The starting design is a 79-residue helical minibinder that rests mainly on its second and third helices against the catalytic subunit of molybdopterin synthase.

Target sequence: MDFVRLSKDKLCVESIYNMVCSAEFGAVSLFVGTTRDNFEGKTVTKLEYEAYEQMAVKSLQKICHDIRGKFDVGNIAIFHRLGDVPIKEASVIIAISAVHRASALKAVPYAIDSLKADVPIWKKEIYEDGYQSEWKENSECMWSTKNK

Starting design: MSEAQRAVERLAKEFGASRRNLTLMKHILFLLRKEDYDLFEDGIKEIEYELRRAGKERLLRRFMEVLKEEYREVKRRRR

A model of the two together, with the target as the first chain:
């Protein structure tokens, strides 16, 4: 079962973990992307995220389909926060269950790499002196100028 | 960056497109090059809606010309 969501609410690791758990699976692998307080030598106070939400959800659903074609996994959850994400808080949580740990452990890096490359979600850094970066695609995004 | 991406950025500057619309236009180019036509069509519907609401129908028309040329390039490379 695939659980895909964009939410302006704070993400809860425990609830997302519980969504992918099942008696038939022996492993859950997690990735939690959090806001750091630094970028290129400047102090960051938060990140701000936007998306084309219906397109982003469809892109995330396609990533879940691709994962199932490559890895023997149970349930997949991919949750991304929109709006303001303060330091230490999660912008993204990926949880993947499987019968065996190897599939769960390998699928999670694939999922986050694919998300950053393919999904129309973009962010802005907010710095402590009121300076704001411009809105930008993920640096790993295949549809940006860095992806040829 | 590709010639198509440069053309989209030039059009966005010329017509004063929002950052949000520029990002979607660039993503639509990506979907076309990836040949993800299902999501490409969704992107087209979205940008048509937003540009028409903003009164930027000429930008939309110019962007569609860029997409037609990129489509020809995508098809040429597959042969």
């Amino acid at each position: 079962m695939d659980f895909v969501r964009l939410s302006k609410d704070k993400l809860c690791v425990e609830s997302i973990y519980n969504m992918v758990c099942s008696a038939e699976f022996g492993a859950v692998s997690l990735f939690v992307g959090t806001t750091r307080d630094n970028f290129e030598g400047k102090t960051v106070t938060k990140l701000e995220y936007e998306a084309y939400e219906q397109m982003a959800v469809k892109s995330l659903q396609k990533i879940c389909h691709d994962i199932r074609g490559k890895f023997d996994v149970g349930n997949i959850a991919i949750f991304h926060r929109l709006g303001d994400v303060p330091i230490k808080e999660a912008s993204v949580i990926i949880a993947i269950s499987a019968v065996h740990r190897a599939s769960a452990l390998k699928a999670v890096p694939y999922a986050i790499d694919s998300l950053k490359a393919d999904v129309p979600i973009w962010k802005k850094e907010i710095y402590e002196d009121g300076y704001q970066s411009e809105w930008k695609e993920n640096s790993e995004c295949m549809w940006s100028t860095k992806n040829k | 960056m590709s010639e198509a991406q440069r053309a989209v950025e030039r059009l966005a500057k010329e017509f004063g497109a929002s950052r949000r619309n520029l990002t979607l236009m660039k993503h639509i180019l990506f979907l076309l090059r990836k040949e993800d036509y299902d999501l490409f069509e969704d992107g087209i519907k979205e940008i048509e809606y937003e540009l028409r609401r903003a009164g930027k129908e000429r930008l939309l028309r110019r962007f569609m010309e860029v997409l037609k040329e990129e489509y020809r390039e995508v098809k040429r490379r597959r042969r």

Binder helix 2 lies across the target's Y52, M55, P120, W122 and W143. Helix 3 meets target Y52 and the helix bearing K58, S59 and K62, with salt bridges around the edges. All structures, and all verdicts on whether binding rises, falls or holds, are computed rather than measured.

If we make N21Q+T23P, do we lose affinity? Yes, predicted affinity falls. In helix 2, Q21 grazes target Y52 as N21 did, and P23 keeps threonine's packing on target W122 and W143. Elsewhere, two hydrogen bonds to W143 and a salt bridge to target E134 disappear. Proline may distort the helix, though neither substitution is tested alone.

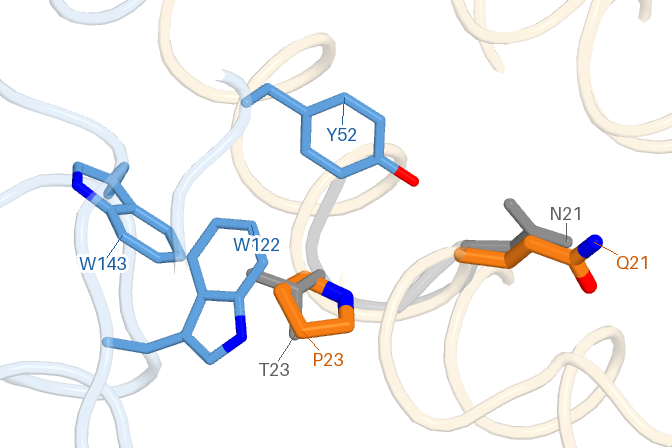
N21Q+T23P near target Y52, W122 and W143, with old side chains gray, new ones orange and target residues blue. Throughout, dashed lines are the polar contacts of just the one model drawn; the text follows the consensus of the predictions, so the two can differ.

Is L24A a stronger binder, a weaker binder or no change? Much weaker, by prediction. L24, in helix 2, packs against target Y52 and M55, and with alanine no reliable pose emerges. A methyl group is probably too small to cover this hydrophobic patch.

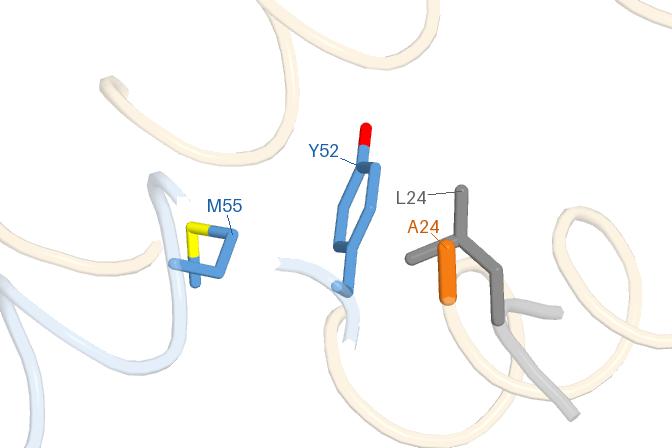
L24A beside target Y52 and M55.

Is T23Y+F30I+E46W likely to hurt the interaction? Yes, it likely hurts badly. In helix 2, T23 rests on target W122 and W143, and F30 on target D118, M142 and W143; E46 in helix 3 meets target Y52. The variant has no dependable placement. Two large new rings may crowd the interface, but the blame cannot be divided.

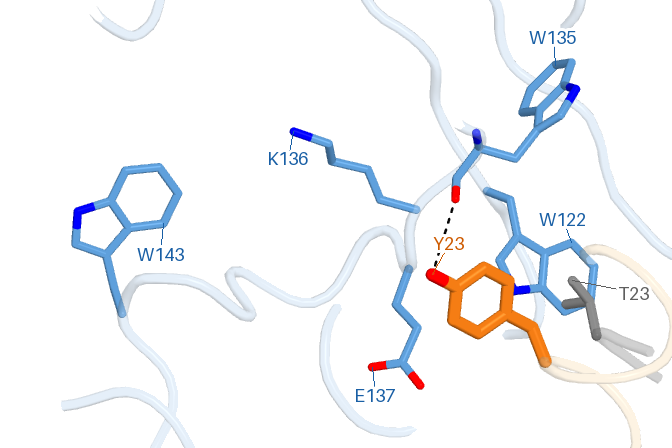
T23Y near target W122, W135 and W143.

Does L24Y+F30H cost us affinity? Yes, predicted affinity drops sharply. Both helix 2 positions trade hydrophobic side chains for more polar rings, and the model cannot settle on a pose. Packing may suffer at target Y52 and M55, at target M142 and W143, or at both.

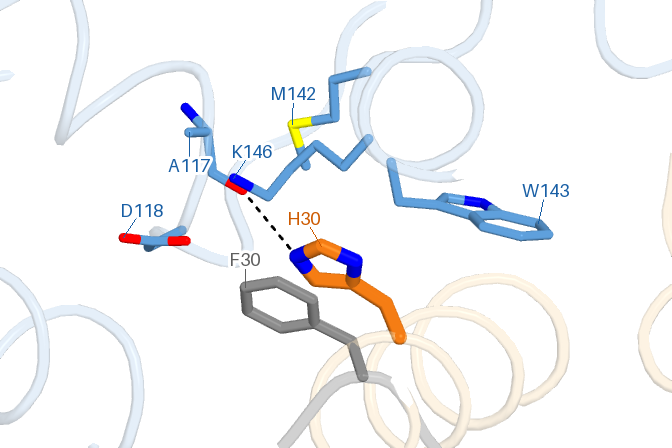
F30H near target D118, M142 and W143.

Where does L24E belong: stronger, weaker or unchanged? Weaker, as modelled. No convincing pose remains. Glutamate puts a charge where leucine covered target Y52 and M55, and burying it there is probably costly.

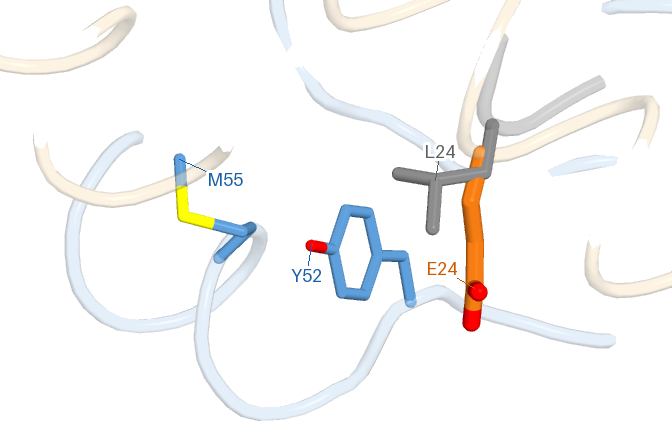
L24E beside target Y52 and M55.

Would R20E be expected to harm binding? No, it should help a great deal, and it becomes the best design so far. This helix 2 position still packs on target Y52 but loses its backbone hydrogen bond to it, and the pose shifts. Binder R19 switches its salt bridge from target E134 to target E50, while binder T23 hydrogen-bonds to that same E50 and packs on target A51. Binder Q5 and T23 let go of target W143. The benefit seems to come from this reseating, since the glutamate gains no partner itself.

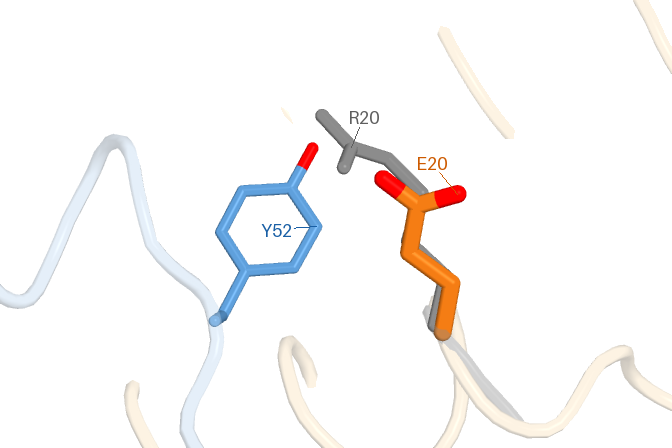
R20E beside target Y52, with the old binder laid onto the new pose.

With R20E in place, does Q5N lose affinity? No, predicted affinity is about the same, and Q5 stays. This helix 1 residue only brushes target W122 and E137, and the shorter asparagine makes no lasting contact, so little seems to depend on it.

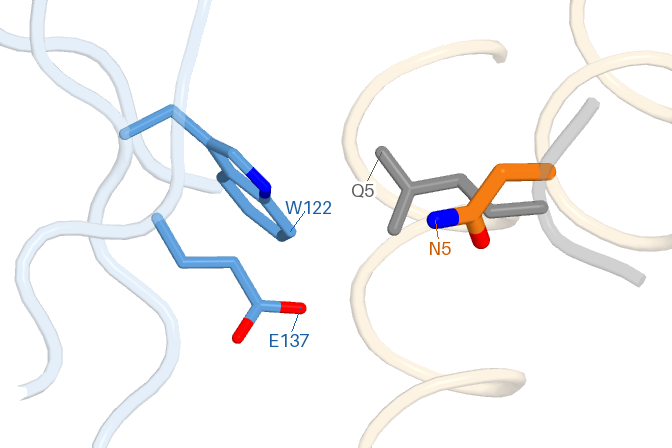
Q5N near target W122 and E137.

Which bin fits L31F: stronger, weaker or no change? Weaker, in the prediction. L31 in helix 2 just reaches target M55 and S59, whereas phenylalanine packs on target M55 and P120. Binder H27 also gains contacts with target A51 and Y52. These additions do not explain the decline.

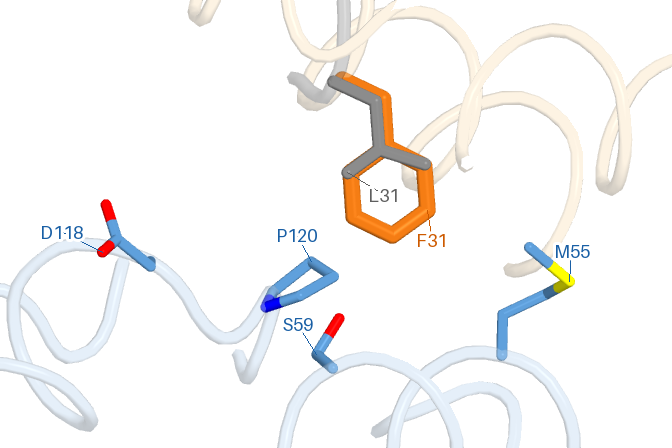
L31F among target M55, S59, D118 and P120.

Could E20I+L39A hurt the interaction? Yes, it is predicted to do serious harm. No trustworthy pose is found. The pair removes the helix 2 acid beside target Y52 and trims the helix 3 leucine lying on target K58 and S59. Either loss could be responsible.

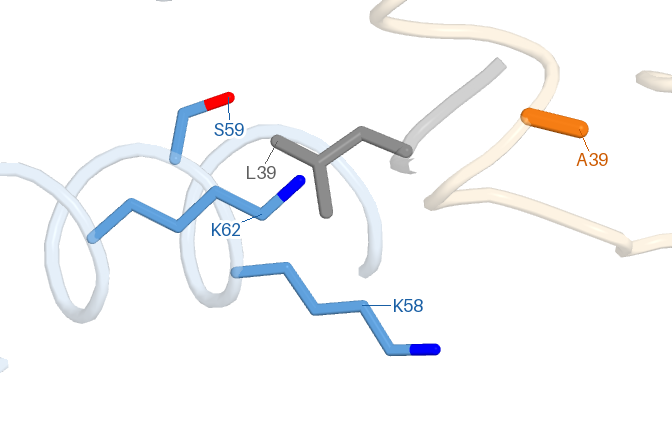
L39A near target K58, S59 and K62.

If we make K34L+L39M+E50D, does affinity suffer? Yes, computed affinity falls steeply. The variant finds no clear seat. Leucine cannot reproduce the salt bridge from helix 2's K34 to target D118, or its hydrogen bond to the target's A117 backbone. That is one plausible cause, but helix 3 also changes, at L39 against target K58 and S59 and at binder E50, which skims target Y52.

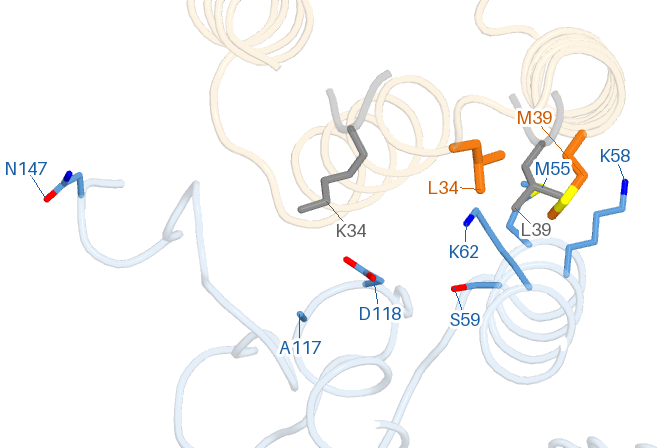
K34L and L39M near target K58, S59, A117 and D118.

Is E20D stronger, weaker or unchanged? Essentially unchanged in the model, so E20 is retained. The shorter aspartate only grazes target Y52, suggesting that the negative charge matters more here than packing on the ring.

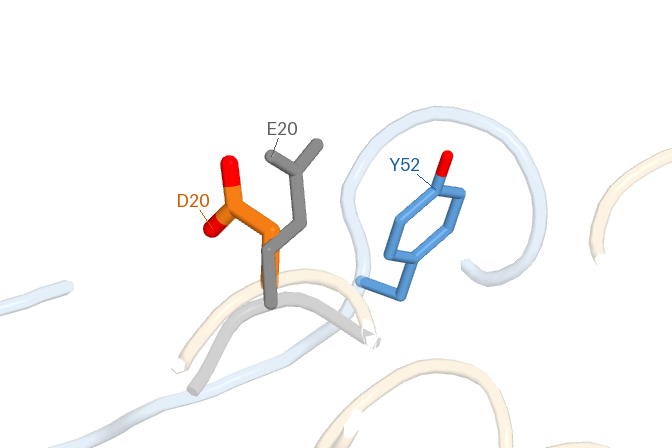
E20D beside target Y52.

Is Q5L+E20Y likely to damage binding? Yes, the predicted damage is large. The pose becomes uncertain. Position 5 was hardly in contact with the target, so replacing the acid beside target Y52 with a bulky ring is the likelier cause, though it is not isolated.

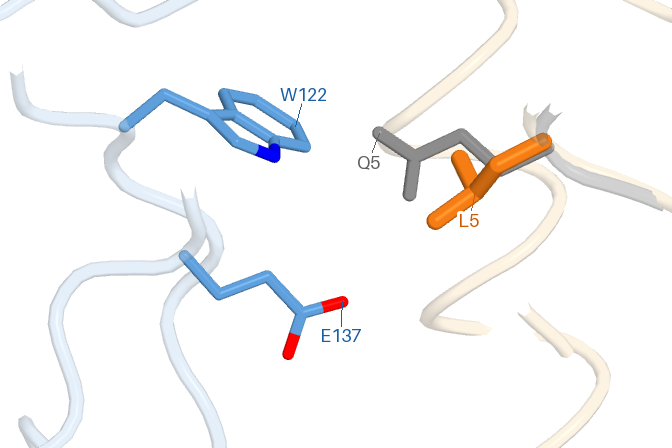
Q5L near target W122 and E137, with the variant laid onto the earlier design's pose.

Do we give up affinity with K26V? Yes, a great deal, by prediction. Valine still packs on target W122 from helix 2, as lysine did. However, binder T23 loses its hydrogen bond to target E50, binder K34 its bond to target A117, and binder F30 its packing on target E137. A long, positive side chain may help seat the helix among the nearby target acids.

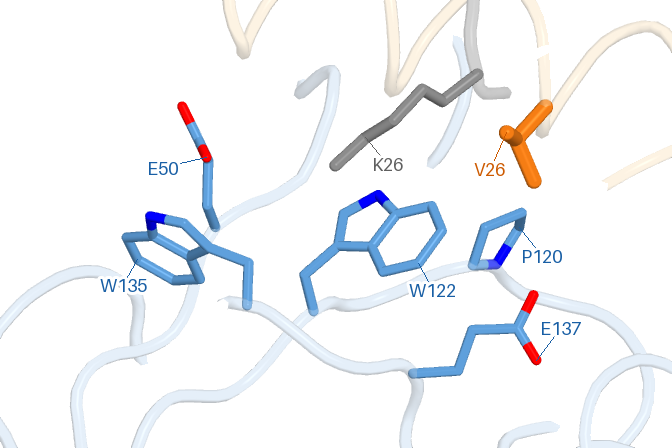
K26V near target E50, W122 and E137.

How should we sort H27T+F30L+L31F: stronger, weaker or no change? Stronger, as predicted, and all three helix 2 substitutions carry forward. T27 keeps histidine's contacts with target M55 and P120 but drops A56. L30 stays on target P120, trading D118 and E137 for W143. F31 packs on target M55, S59 and P120, which it covers more fully than leucine did, and binder E46 now reaches M55. Since L31F alone fared worse, the smaller neighbors may make room for its ring.

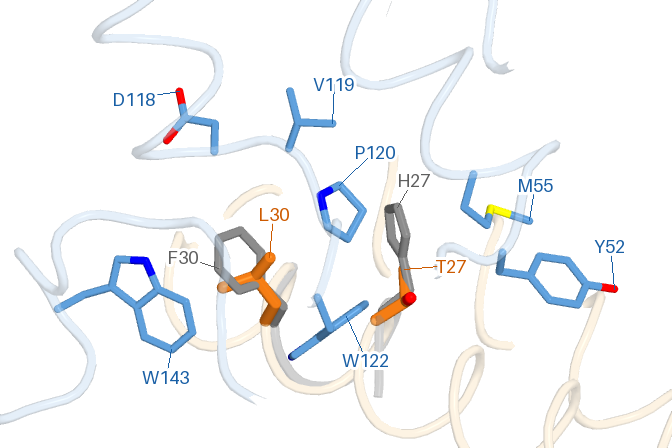
H27T and F30L near target M55, P120 and W143.

Might I28V+D36Q hurt the interaction? No, it should help, and it becomes the best design so far. Position 28 in helix 2 has no steady target contact either way. In the following loop, D36's salt bridge to target K62 gives way to Q36 packing on and hydrogen-bonding to target D118, an acid that a neutral amide can approach without repulsion. Binder D42 loses touch with target M55. The new bond may account for the gain, but this round cannot separate the two substitutions.

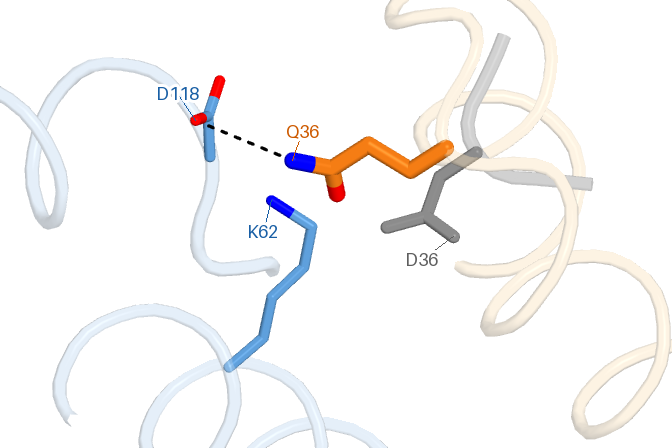
D36Q with target K62 and D118.

If we make L24W, do we lose affinity? Yes, predicted affinity falls a long way. Tryptophan packs on target Y52 as leucine does, but binder T27 and E46 lose target M55. New contacts, including binder D42 on M55 and a salt bridge from binder R19 to target E48, do not compensate. The bulky ring probably disturbs the fit around it.

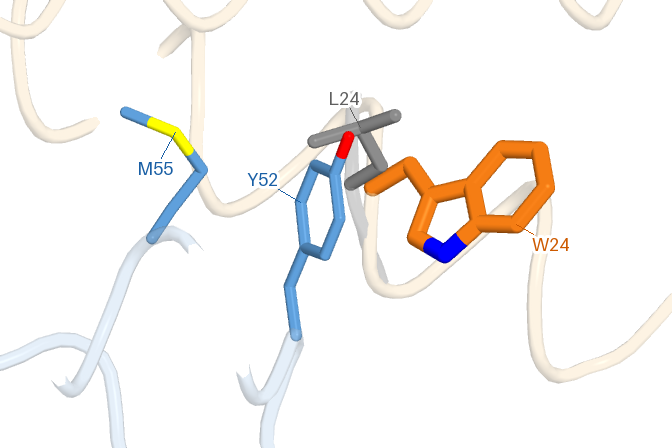
L24W beside target Y52 and M55.

Is K26N+L30Y+F31W a stronger binder, a weaker one or no change? Far weaker, the model predicts. Along helix 2, N26 still meets target W122. Y30 extends beyond target P120 to D118, V119 and E137 and hydrogen-bonds to the A117 backbone, while W31 keeps target M55 and P120 and hydrogen-bonds to S59. Meanwhile binder T27 loses target M55, and binder Q36 leaves target D118 for K62. Crowding or the missing lysine may outweigh the added bonds.

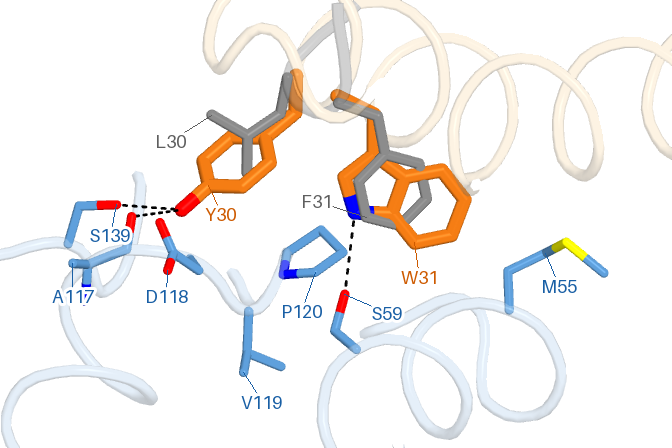
L30Y and F31W near target M55, S59, A117 and P120.

The best design overall carries R20E+H27T+I28V+F30L+L31F+D36Q. It is predicted to bind far better than the start, with a confidently modelled interface.

Final design: MSEAQRAVERLAKEFGASRENLTLMKTVLLFLRKEQYDLFEDGIKEIEYELRRAGKERLLRRFMEVLKEEYREVKRRRR

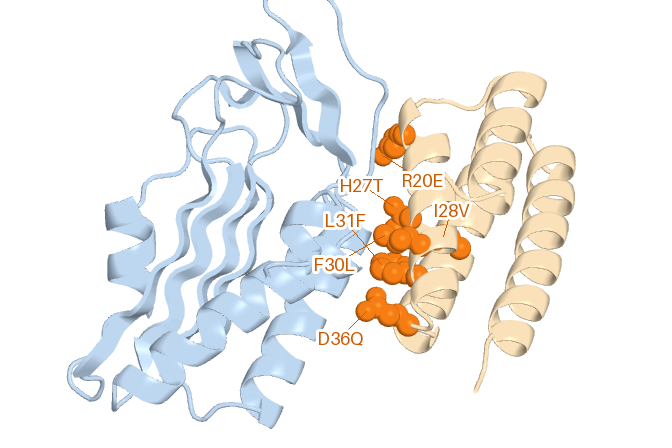
The final complex, with the target pale blue, the binder pale orange and side chains that differ from the start as orange spheres.

Against this target, the predictions favor a snug nonpolar center over its Y52, M55 and P120. On the binder, that means leucine at 24, and phenylalanine at 31 when accompanied by the smaller T27 and L30. They also favor an acid at binder position 20 and lysine at 26, beside target W122.

Around that center, the favored design pairs binder R19 and T23 with target E50, binder R33 with target E137, binder K34 with the target's A117 backbone, and binder Q36 with target D118. From helix 3, L39 lies along the target helix, D42 pairs with target K58, and E46 hydrogen-bonds to target Y52, though none of these is tested alone.

The predictions argue against a tiny, charged or bulky residue at binder position 24, and against valine at 26. Less certainly, they disfavor proline in helix 2 and several large rings added together. Extra contacts alone do not ensure better predicted binding.